Mutational analysis of a nanobody against a DUF5680 domain-containing protein

Target, a DUF5680 domain-containing protein: MGSKPSSSGPAASYVGGGAVRPSSRPGSHDVGHDEGEWRYLDSYYGGTDFLGQEAVWRAGTPAWVMNYYGRILRPDLTDAATAGAVIKQSLSALYREGRFLGGFEHRVGRYRYIDASDGTVGSFTGLERILVDGIEVYRLDYHGGLVRA

Starting nanobody, numbered sequentially along the chain: EVQLVESGGGLVEAGGSLRLSCVASGLTSDILSMAWFRQVPGQEREFVSHIFWIDGDTYYADSVKGRFTISRDNAKNAMYLQMNELKPDDTAVYYCAARRLIRRLRFVGGKLAFWGQGTQVTVSS

Co-folded model of the target and the binder:
Amino acid sequence: MGSKPSSSGPAASYVGGGAVRPSSRPGSHDVGHDEGEWRYLDSYYGGTDFLGQEAVWRAGTPAWVMNYYGRILRPDLTDAATAGAVIKQSLSALYREGRFLGGFEHRVGRYRYIDASDGTVGSFTGLERILVDGIEVYRLDYHGGLVRA
Amino acid sequence: EVQLVESGGGLVEAGGSLRLSCVASGLTSDILSMAWFRQVPGQEREFVSHIFWIDGDTYYADSVKGRFTISRDNAKNAMYLQMNELKPDDTAVYYCAARRLIRRLRFVGGKLAFWGQGTQVTVSS
Repeated sequence: MGSKPSSSGPAASYVGGGAVRPSSRPGSHDVGHDEGEWRYLDSYYGGTDFLGQEAVWRAGTPAWVMNYYGRILRPDLTDAATAGAVIKQSLSALYREGRFLGGFEHRVGRYRYIDASDGTVGSFTGLERILVDGIEVYRLDYHGGLVRA
Repeated sequence: EVQLVESGGGLVEAGGSLRLSCVASGLTSDILSMAWFRQVPGQEREFVSHIFWIDGDTYYADSVKGRFTISRDNAKNAMYLQMNELKPDDTAVYYCAARRLIRRLRFVGGKLAFWGQGTQVTVSS
């Protein structure tokens, strides 16, 4: 199928965190979104600590990917739900600035979110951290970019 | 706020040329692709051309291949459609569309597709 639009007219498409999908591998948690020729899938293992991959396909061909691995480093100072809420608020702020990669800090109460990256959307590495009163309590390493044949 | 602004439409005789422009604001480093669609009143929108923003790869509907050329200016977040050898059947409202890339979607969500308000192209016989 080429890049033909849906028949629903020019209305903008909104994705509220994606839709739950069947597991692609035993035990994976899959979240996806399909629209026209584009497919997005986020597939990961775990919950408190987690490792996964995001991918975007164009007309069935993989175009862009990102691997990530996130960990709670100090469960005595935070938990997955709290860190998740900080991440959600901080990434929302990051996207409101029109930013895709790191070079960004955001404060949520006592929590300091720091996202640092090297490269471009086409090839990048990065590190997401959360600190509580100067103590690192969460870390996520990520990397990705274009996928060419 | 994301906005797509088309320009360059107008009236032209068959066999003539027009160049459409679309400028995206609010979609800086996260544009995945941009595209042109067209619509005649009472019909569904028709895909015209697409450019993958990251690598510049292009794709065209069969009805416009060889006559239309899509191009981009990354620094300006701008996309162009050079339309040559125009035919009366090319008469339509032309829409710019953009697709953004969002990482960590399950945490954030967001709007992935954006549309301009359109620009009229009229090709007289």

All structures and outcomes are computed predictions, not laboratory measurements.

Round 1. The Tyr59→Asn/Arg100→Phe variant is predicted to bind the target worse than the starting design. In CDR2, Asn59 grazes target Arg58 where tyrosine had no stable contact. In CDR3, Phe100 loses the arginine's faint touch on target Tyr95. These marginal contacts do not explain the decline, and the starting design remains the incumbent.

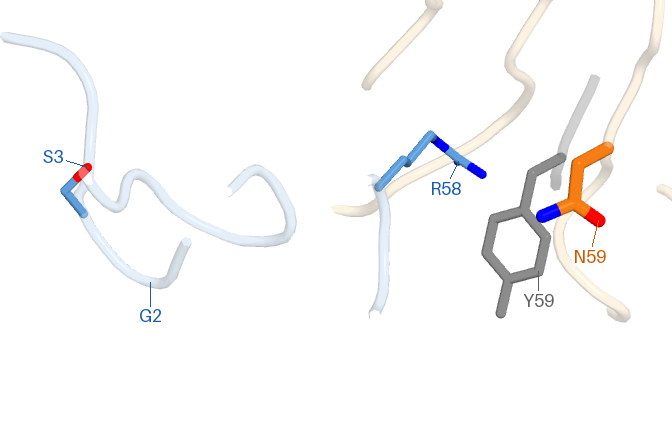
Tyr59→Asn with target Gly2, Ser3 and Arg58; old side chains are gray, new ones orange and target residues blue. In every panel, a dashed line is a polar contact in that particular model; only those that persist from model to model count as bonds in the text.

Round 2. Should Thr28→Ile/Asp30→Asn/Asp55→Leu be made, predicted recognition of the target improves. In CDR1, Ile28 gives up a slight contact with target Gly98, while Asn30 rests on target Phe100 as aspartate did. In CDR2, Asp55 only brushed target Leu146, whereas Leu55 packs against it and Arg148. Replacing a charge beside a nonpolar residue plausibly helps, though no mutation is tested alone. This variant becomes the incumbent.

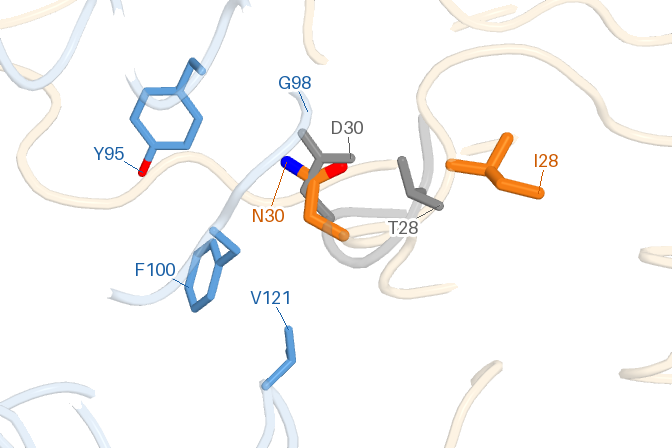
Asp30→Asn and Thr28→Ile with target Tyr95, Gly98, Phe100 and Val121.

Round 3. Ser29→Glu/Leu105→Met is expected to leave the complex about as strong as the incumbent's. Glu29 loses the serine's hydrogen bond to the target Gly98 backbone. In CDR3, Met105 keeps the leucine's contacts with target Tyr40, trading Val15 for His33 and a backbone bond to Gly18. Gains and losses may cancel, and neither mutation is kept.

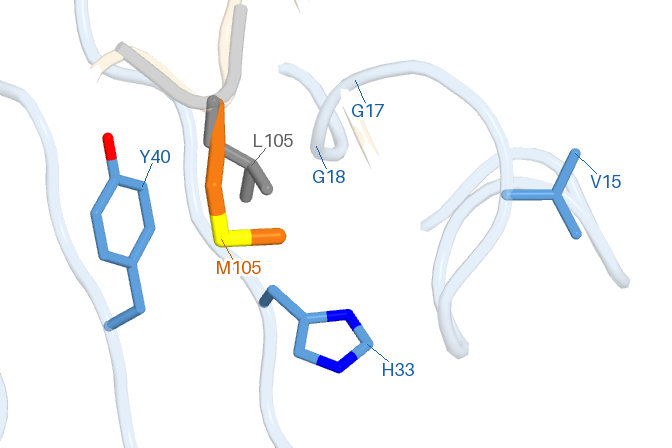
Leu105→Met with target Val15, Gly17, Gly18, His33 and Tyr40.

Round 4. The Asn30→Asp/Leu55→Asp/Gly110→Asp variant binds worse in the prediction. Asp30 still meets target Phe100, but Asp55 gives up the packing on target Leu146 and Arg148. In CDR3, Asp110 exchanges the glycine's backbone bond to target Val15 for glancing contacts with Tyr14, Tyr95 and Arg96. Either loss could be responsible; the incumbent stays.

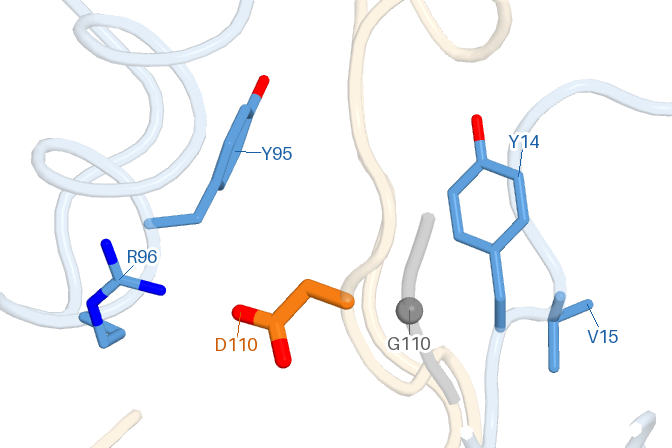
Gly110→Asp with target Tyr14, Val15, Tyr95 and Arg96.

Round 5. With Ser33→Asp/Arg99→Phe, modelled recognition improves. In CDR1, Ser33 merely lay against target Trp38; Asp33 also hydrogen-bonds to it and forms a salt bridge with target Arg58. In CDR3, Phe99 gives up the arginine's salt bridge to target Glu35 but packs on Trp38 and Val56. The pose shifts, bringing binder Ala35 onto target Trp38 and framework Phe37 onto target Gly36 and Glu37. Charge pairing and nonpolar packing may both contribute. This is the new incumbent.

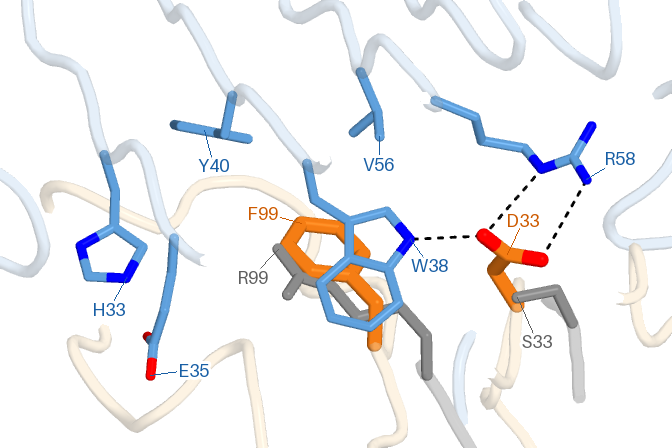
Arg99→Phe and Ser33→Asp with target Glu35, Trp38, Val56 and Arg58.

Round 6. Asp33→Lys/Ala35→Gly/Val108→Leu is expected to weaken the complex greatly. Lys33 puts a positive charge beside target Arg58 in place of the salt bridge, and Gly35 lacks the methyl group that met target Trp38. In CDR3, Leu108 keeps target Leu91 and Tyr95 and adds Ser92. Repulsion and lost packing are likely causes, and all three mutations are dropped.

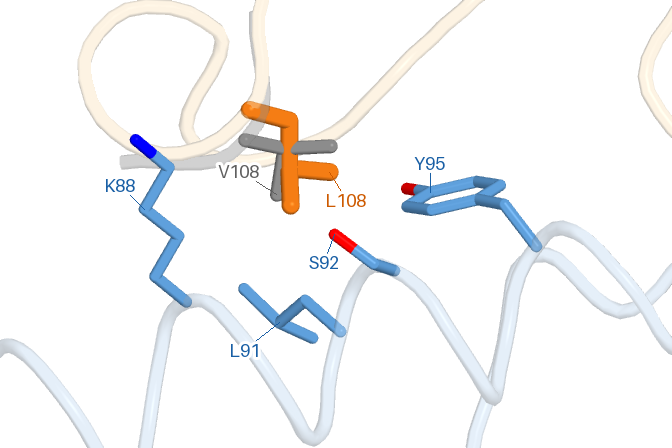
Val108→Leu with target Lys88, Leu91, Ser92 and Tyr95.

Round 7. The Leu27→Trp/Arg103→Lys variant is predicted to bind worse. In CDR1, Trp27 loses the leucine's faint contacts. In CDR3, Arg103 bridges target Asp115 and Glu128 while packing on Met66, Phe100 and Tyr142. Lys103 retains much of this but misses Glu128, suggesting that arginine's broader charged group suits the site better. The incumbent stands.

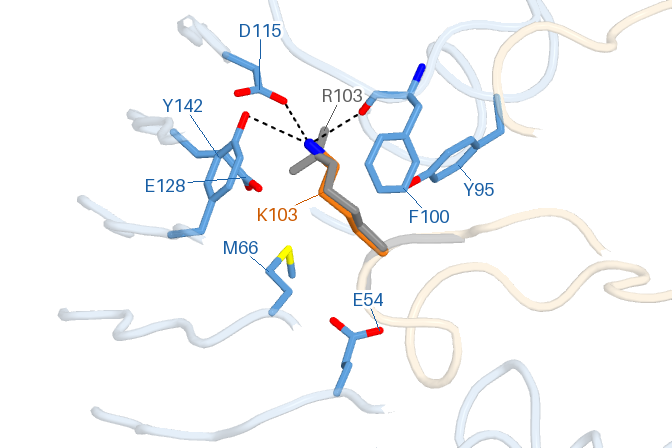
Arg103→Lys with target Met66, Phe100, Asp115, Glu128 and Tyr142.

Round 8. Should Leu105→Ile/Phe107→Val/Gly109→Ala be made in CDR3, computed recognition deteriorates. Ile105 stays on target Tyr40, and Ala109, like glycine, skims target Gly16 and Gly17. Phe107 spanned target Tyr14, Phe50, Gly84 and Ile87, whereas Val107 reaches only Ile87 and Lys88. The smaller nonpolar surface may account for the loss. None is retained.

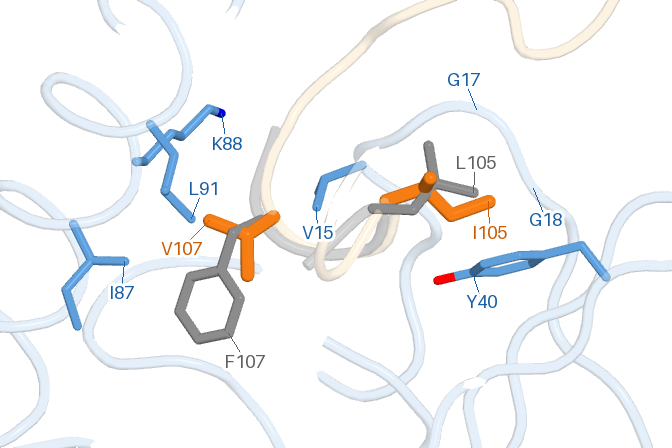
Leu105→Ile and Phe107→Val with target Gly17, Tyr40, Ile87 and Lys88.

Round 9. Asp33→Ile/Ile102→Val/Arg104→Gly is expected to weaken the complex sharply. Ile33 touches target Trp38 but forms neither of aspartate's polar bonds. In CDR3, Val102 still meets target Tyr95, while Gly104 keeps only a backbone bond to target Glu54, losing the Glu128 salt bridge and packing on Phe50 and Leu91. The broken charge pairs probably dominate, and the incumbent is unchanged.

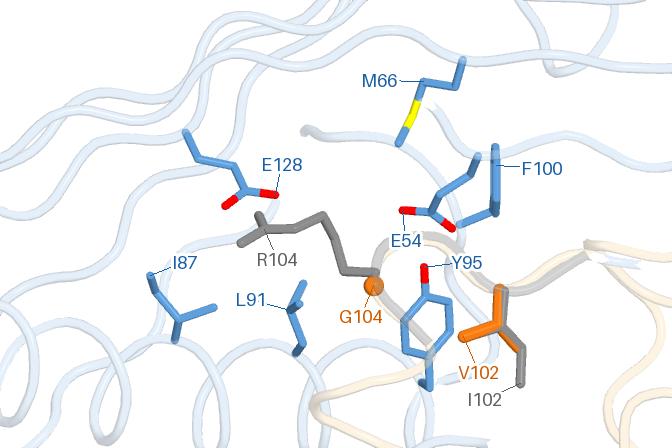
Arg104→Gly and Ile102→Val with target Glu54, Leu91, Tyr95 and Glu128.

Round 10. The Ala35→His/Ala113→Leu variant binds worse in the model. Both alanines, in CDR1 and CDR3, lay against target Trp38. His35 still does, but Leu113 retains only target Glu35, and binder Asp33 loses its hydrogen bond to the tryptophan. Larger side chains may crowd this patch, so the alanines remain.

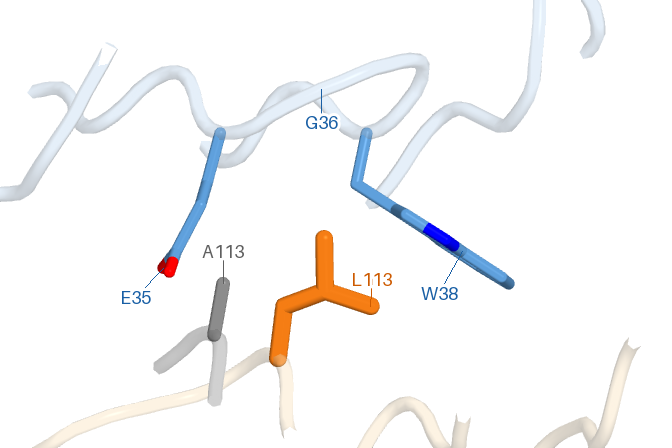
Ala113→Leu with target Glu35, Gly36 and Trp38.

Round 11. With Asp33→His/Ile102→Arg, predicted recognition deteriorates severely. Arg102 packs on target Tyr95 as isoleucine did. His33 keeps contact with target Trp38 but loses the hydrogen bond and the Arg58 salt bridge, again pointing to a need for negative charge here. Neither mutation is carried forward.

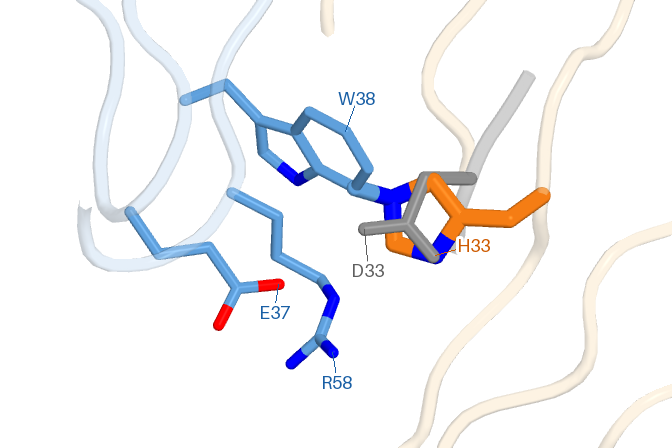
Asp33→His with target Glu37, Trp38 and Arg58.

Round 12. Asp33→Glu/Phe52→Ile is expected to weaken the complex. Glu33 preserves the aspartate's interactions, which may be why the decline is milder than with other replacements there. In CDR2, Ile52 keeps target Leu146 but loses the ring's contacts with Arg58 and Ala63. Either that loss or glutamate's extra length could matter. The incumbent holds.

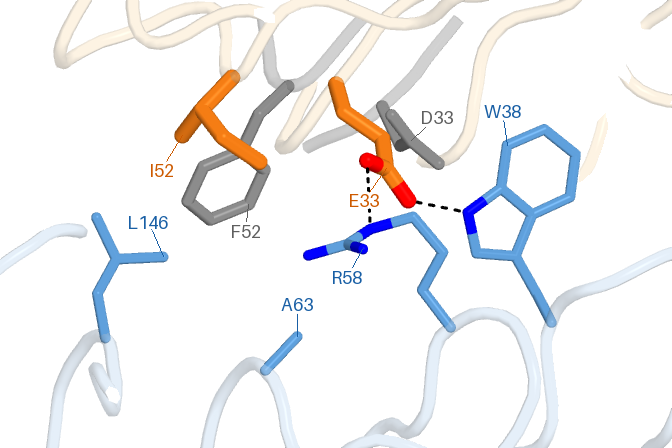
Asp33→Glu and Phe52→Ile with target Trp38, Arg58, Ala63 and Leu146.

Round 13. The Leu32→Ile/Ile102→Val/Gly109→Ser variant is predicted to bind worse. In CDR1, Ile32 leaves target Val56 and Trp64 for Trp38. Val102 keeps target Tyr95, and Ser109 gains target Tyr14. The pose shifts and binder Ala35 and Phe37 lose contacts, so the cost may be indirect. The variant is discarded.

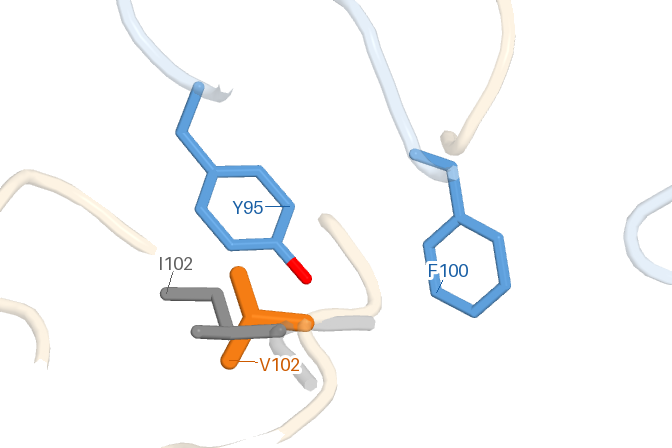
Ile102→Val with target Tyr95 and Phe100.

Round 14. Should Leu55→Tyr/Leu105→Arg be made, modelled recognition falls steeply. Tyr55 keeps target Leu146 and Arg148. Arg105 keeps target Gly17 and Tyr40 and adds a hydrogen bond to the Gly17 backbone. Binder Ala97 and Ala113 lose target Trp38, but the local contacts do not explain so large a drop. Both leucines stay.

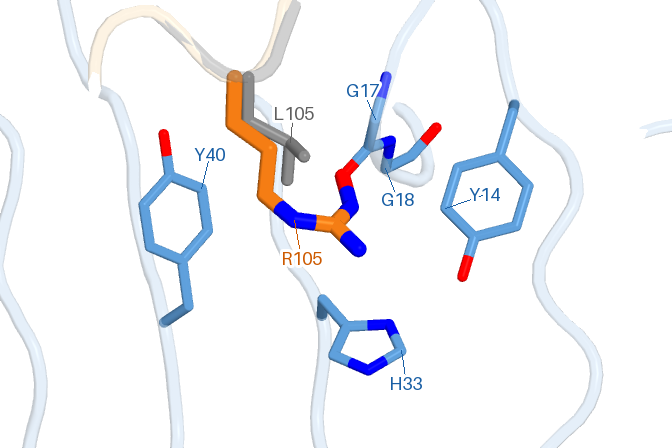
Leu105→Arg with target Gly17, Gly18, His33 and Tyr40.

Round 15. Ile28→Thr/Gly110→Glu is expected to strengthen the complex. The restored Thr28 brushes target Gly98. Glu110 packs on target Tyr95, where glycine had no lasting contact, and binder Val108 gains a backbone bond to target Gly17. Glutamate's length may help, since Asp110 only grazed Tyr95, although that was in a different background. Both mutations enter the incumbent.

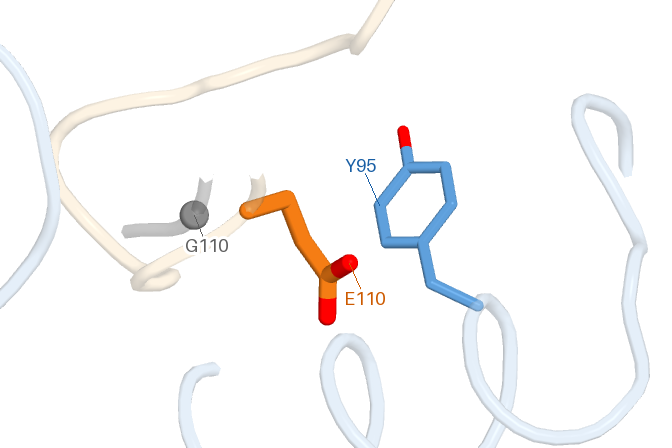
Gly110→Glu with target Tyr95.

Round 16. The Ser29→Arg/Leu105→Phe/Ala113→Trp variant binds far worse in the prediction. Arg29 gains a hydrogen bond to target Gly98, but Phe105 loses the leucine's backbone bonds to target Gly17 and Tyr40. Trp113 keeps target Glu35 and Trp38, while binder Ala35 and Phe37 lose that tryptophan. The added bulk may disturb both patches; the incumbent is retained.

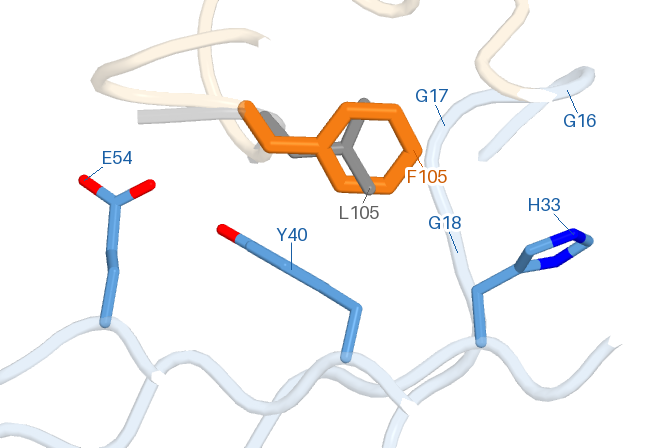
Leu105→Phe with target Gly17, Gly18, His33 and Tyr40.

Round 17. With Leu55→Trp/Arg106→Trp/Gly109→Ser, computed recognition deteriorates greatly. Trp55 adds target Arg148 to Leu146, and Ser109 remains marginal. In CDR3, Arg106 formed a salt bridge with target Asp42 and a hydrogen bond with Tyr68, whereas Trp106 only packs on Val20 and Val31. Losing this polar anchor is a likely cause. None is kept.

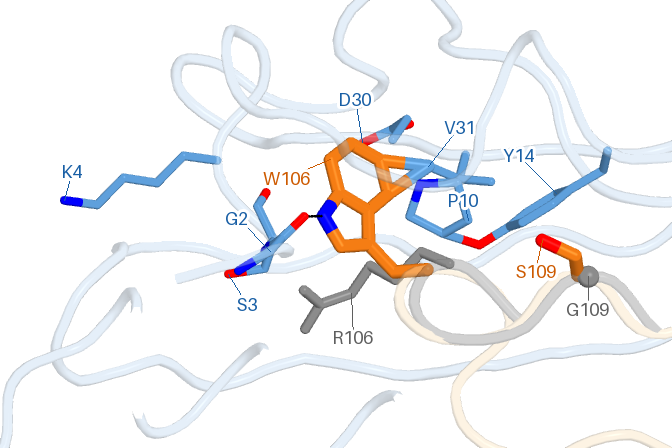
Arg106→Trp and Gly109→Ser with target Pro10, Tyr14, Asp30 and Val31.

Round 18. Asp33→Ser/Leu55→Phe/Arg106→Asn is expected to weaken the complex greatly. Ser33 forfeits the salt bridge to target Arg58 and the hydrogen bond to Trp38, while Phe55 packs on target Leu146 and Arg148. Asn106 hydrogen-bonds to target Asp42 but lacks the charge and no longer reaches Tyr44 or Tyr68. The lost salt bridges probably outweigh the new contacts, and the incumbent stays.

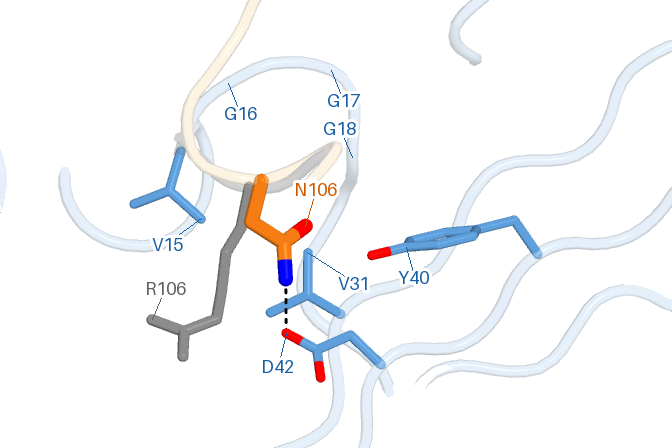
Arg106→Asn with target Gly16, Val31, Tyr40 and Asp42.

The best design is the round 15 variant, which carries Asp30→Asn/Ser33→Asp/Asp55→Leu/Arg99→Phe/Gly110→Glu. It is predicted to bind far better than the start, with a confidently modelled interface.

Final nanobody: EVQLVESGGGLVEAGGSLRLSCVASGLTSNILDMAWFRQVPGQEREFVSHIFWILGDTYYADSVKGRFTISRDNAKNAMYLQMNELKPDDTAVYYCAAFRLIRRLRFVGEKLAFWGQGTQVTVSS

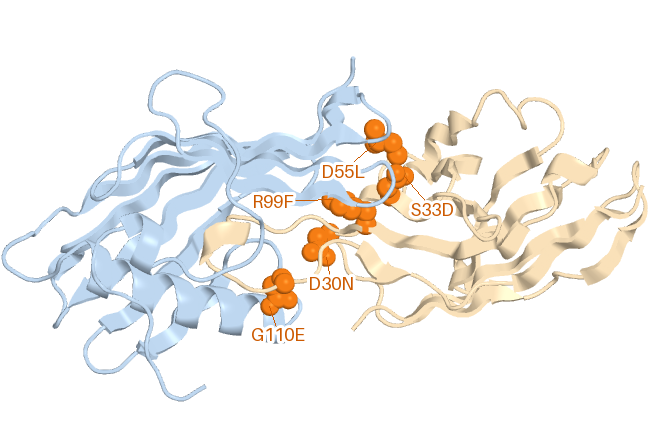
The final complex, with the target pale blue, the binder pale orange and side chains that differ from the start as orange spheres.

Because mutations were made in groups, preferences at single positions are inferences. The predictions favor complementary charges: binder Asp33 against target Arg58, and binder Arg103, Arg104 and Arg106 against target Asp115, Glu128 and Asp42, respectively. Around target Trp38, they favor aromatic binder residues at 37 and 99 and alanines at 35 and 113. They also favor nonpolar packing by binder Phe52 and Leu55 on target Leu146, Leu105 on target Tyr40, and Phe107 on target Ile87. Target Tyr95 takes binder Ile102, Val108 and the long side chain of Glu110.

The changes to avoid on this evidence are removing the acid at binder position 33, replacing any of those three arginines, shrinking Phe52 or Phe107, and adding bulk at 35 or 113. Aromatic residues at 55, and arginine or phenylalanine at 105, appear only in variants predicted to bind far worse.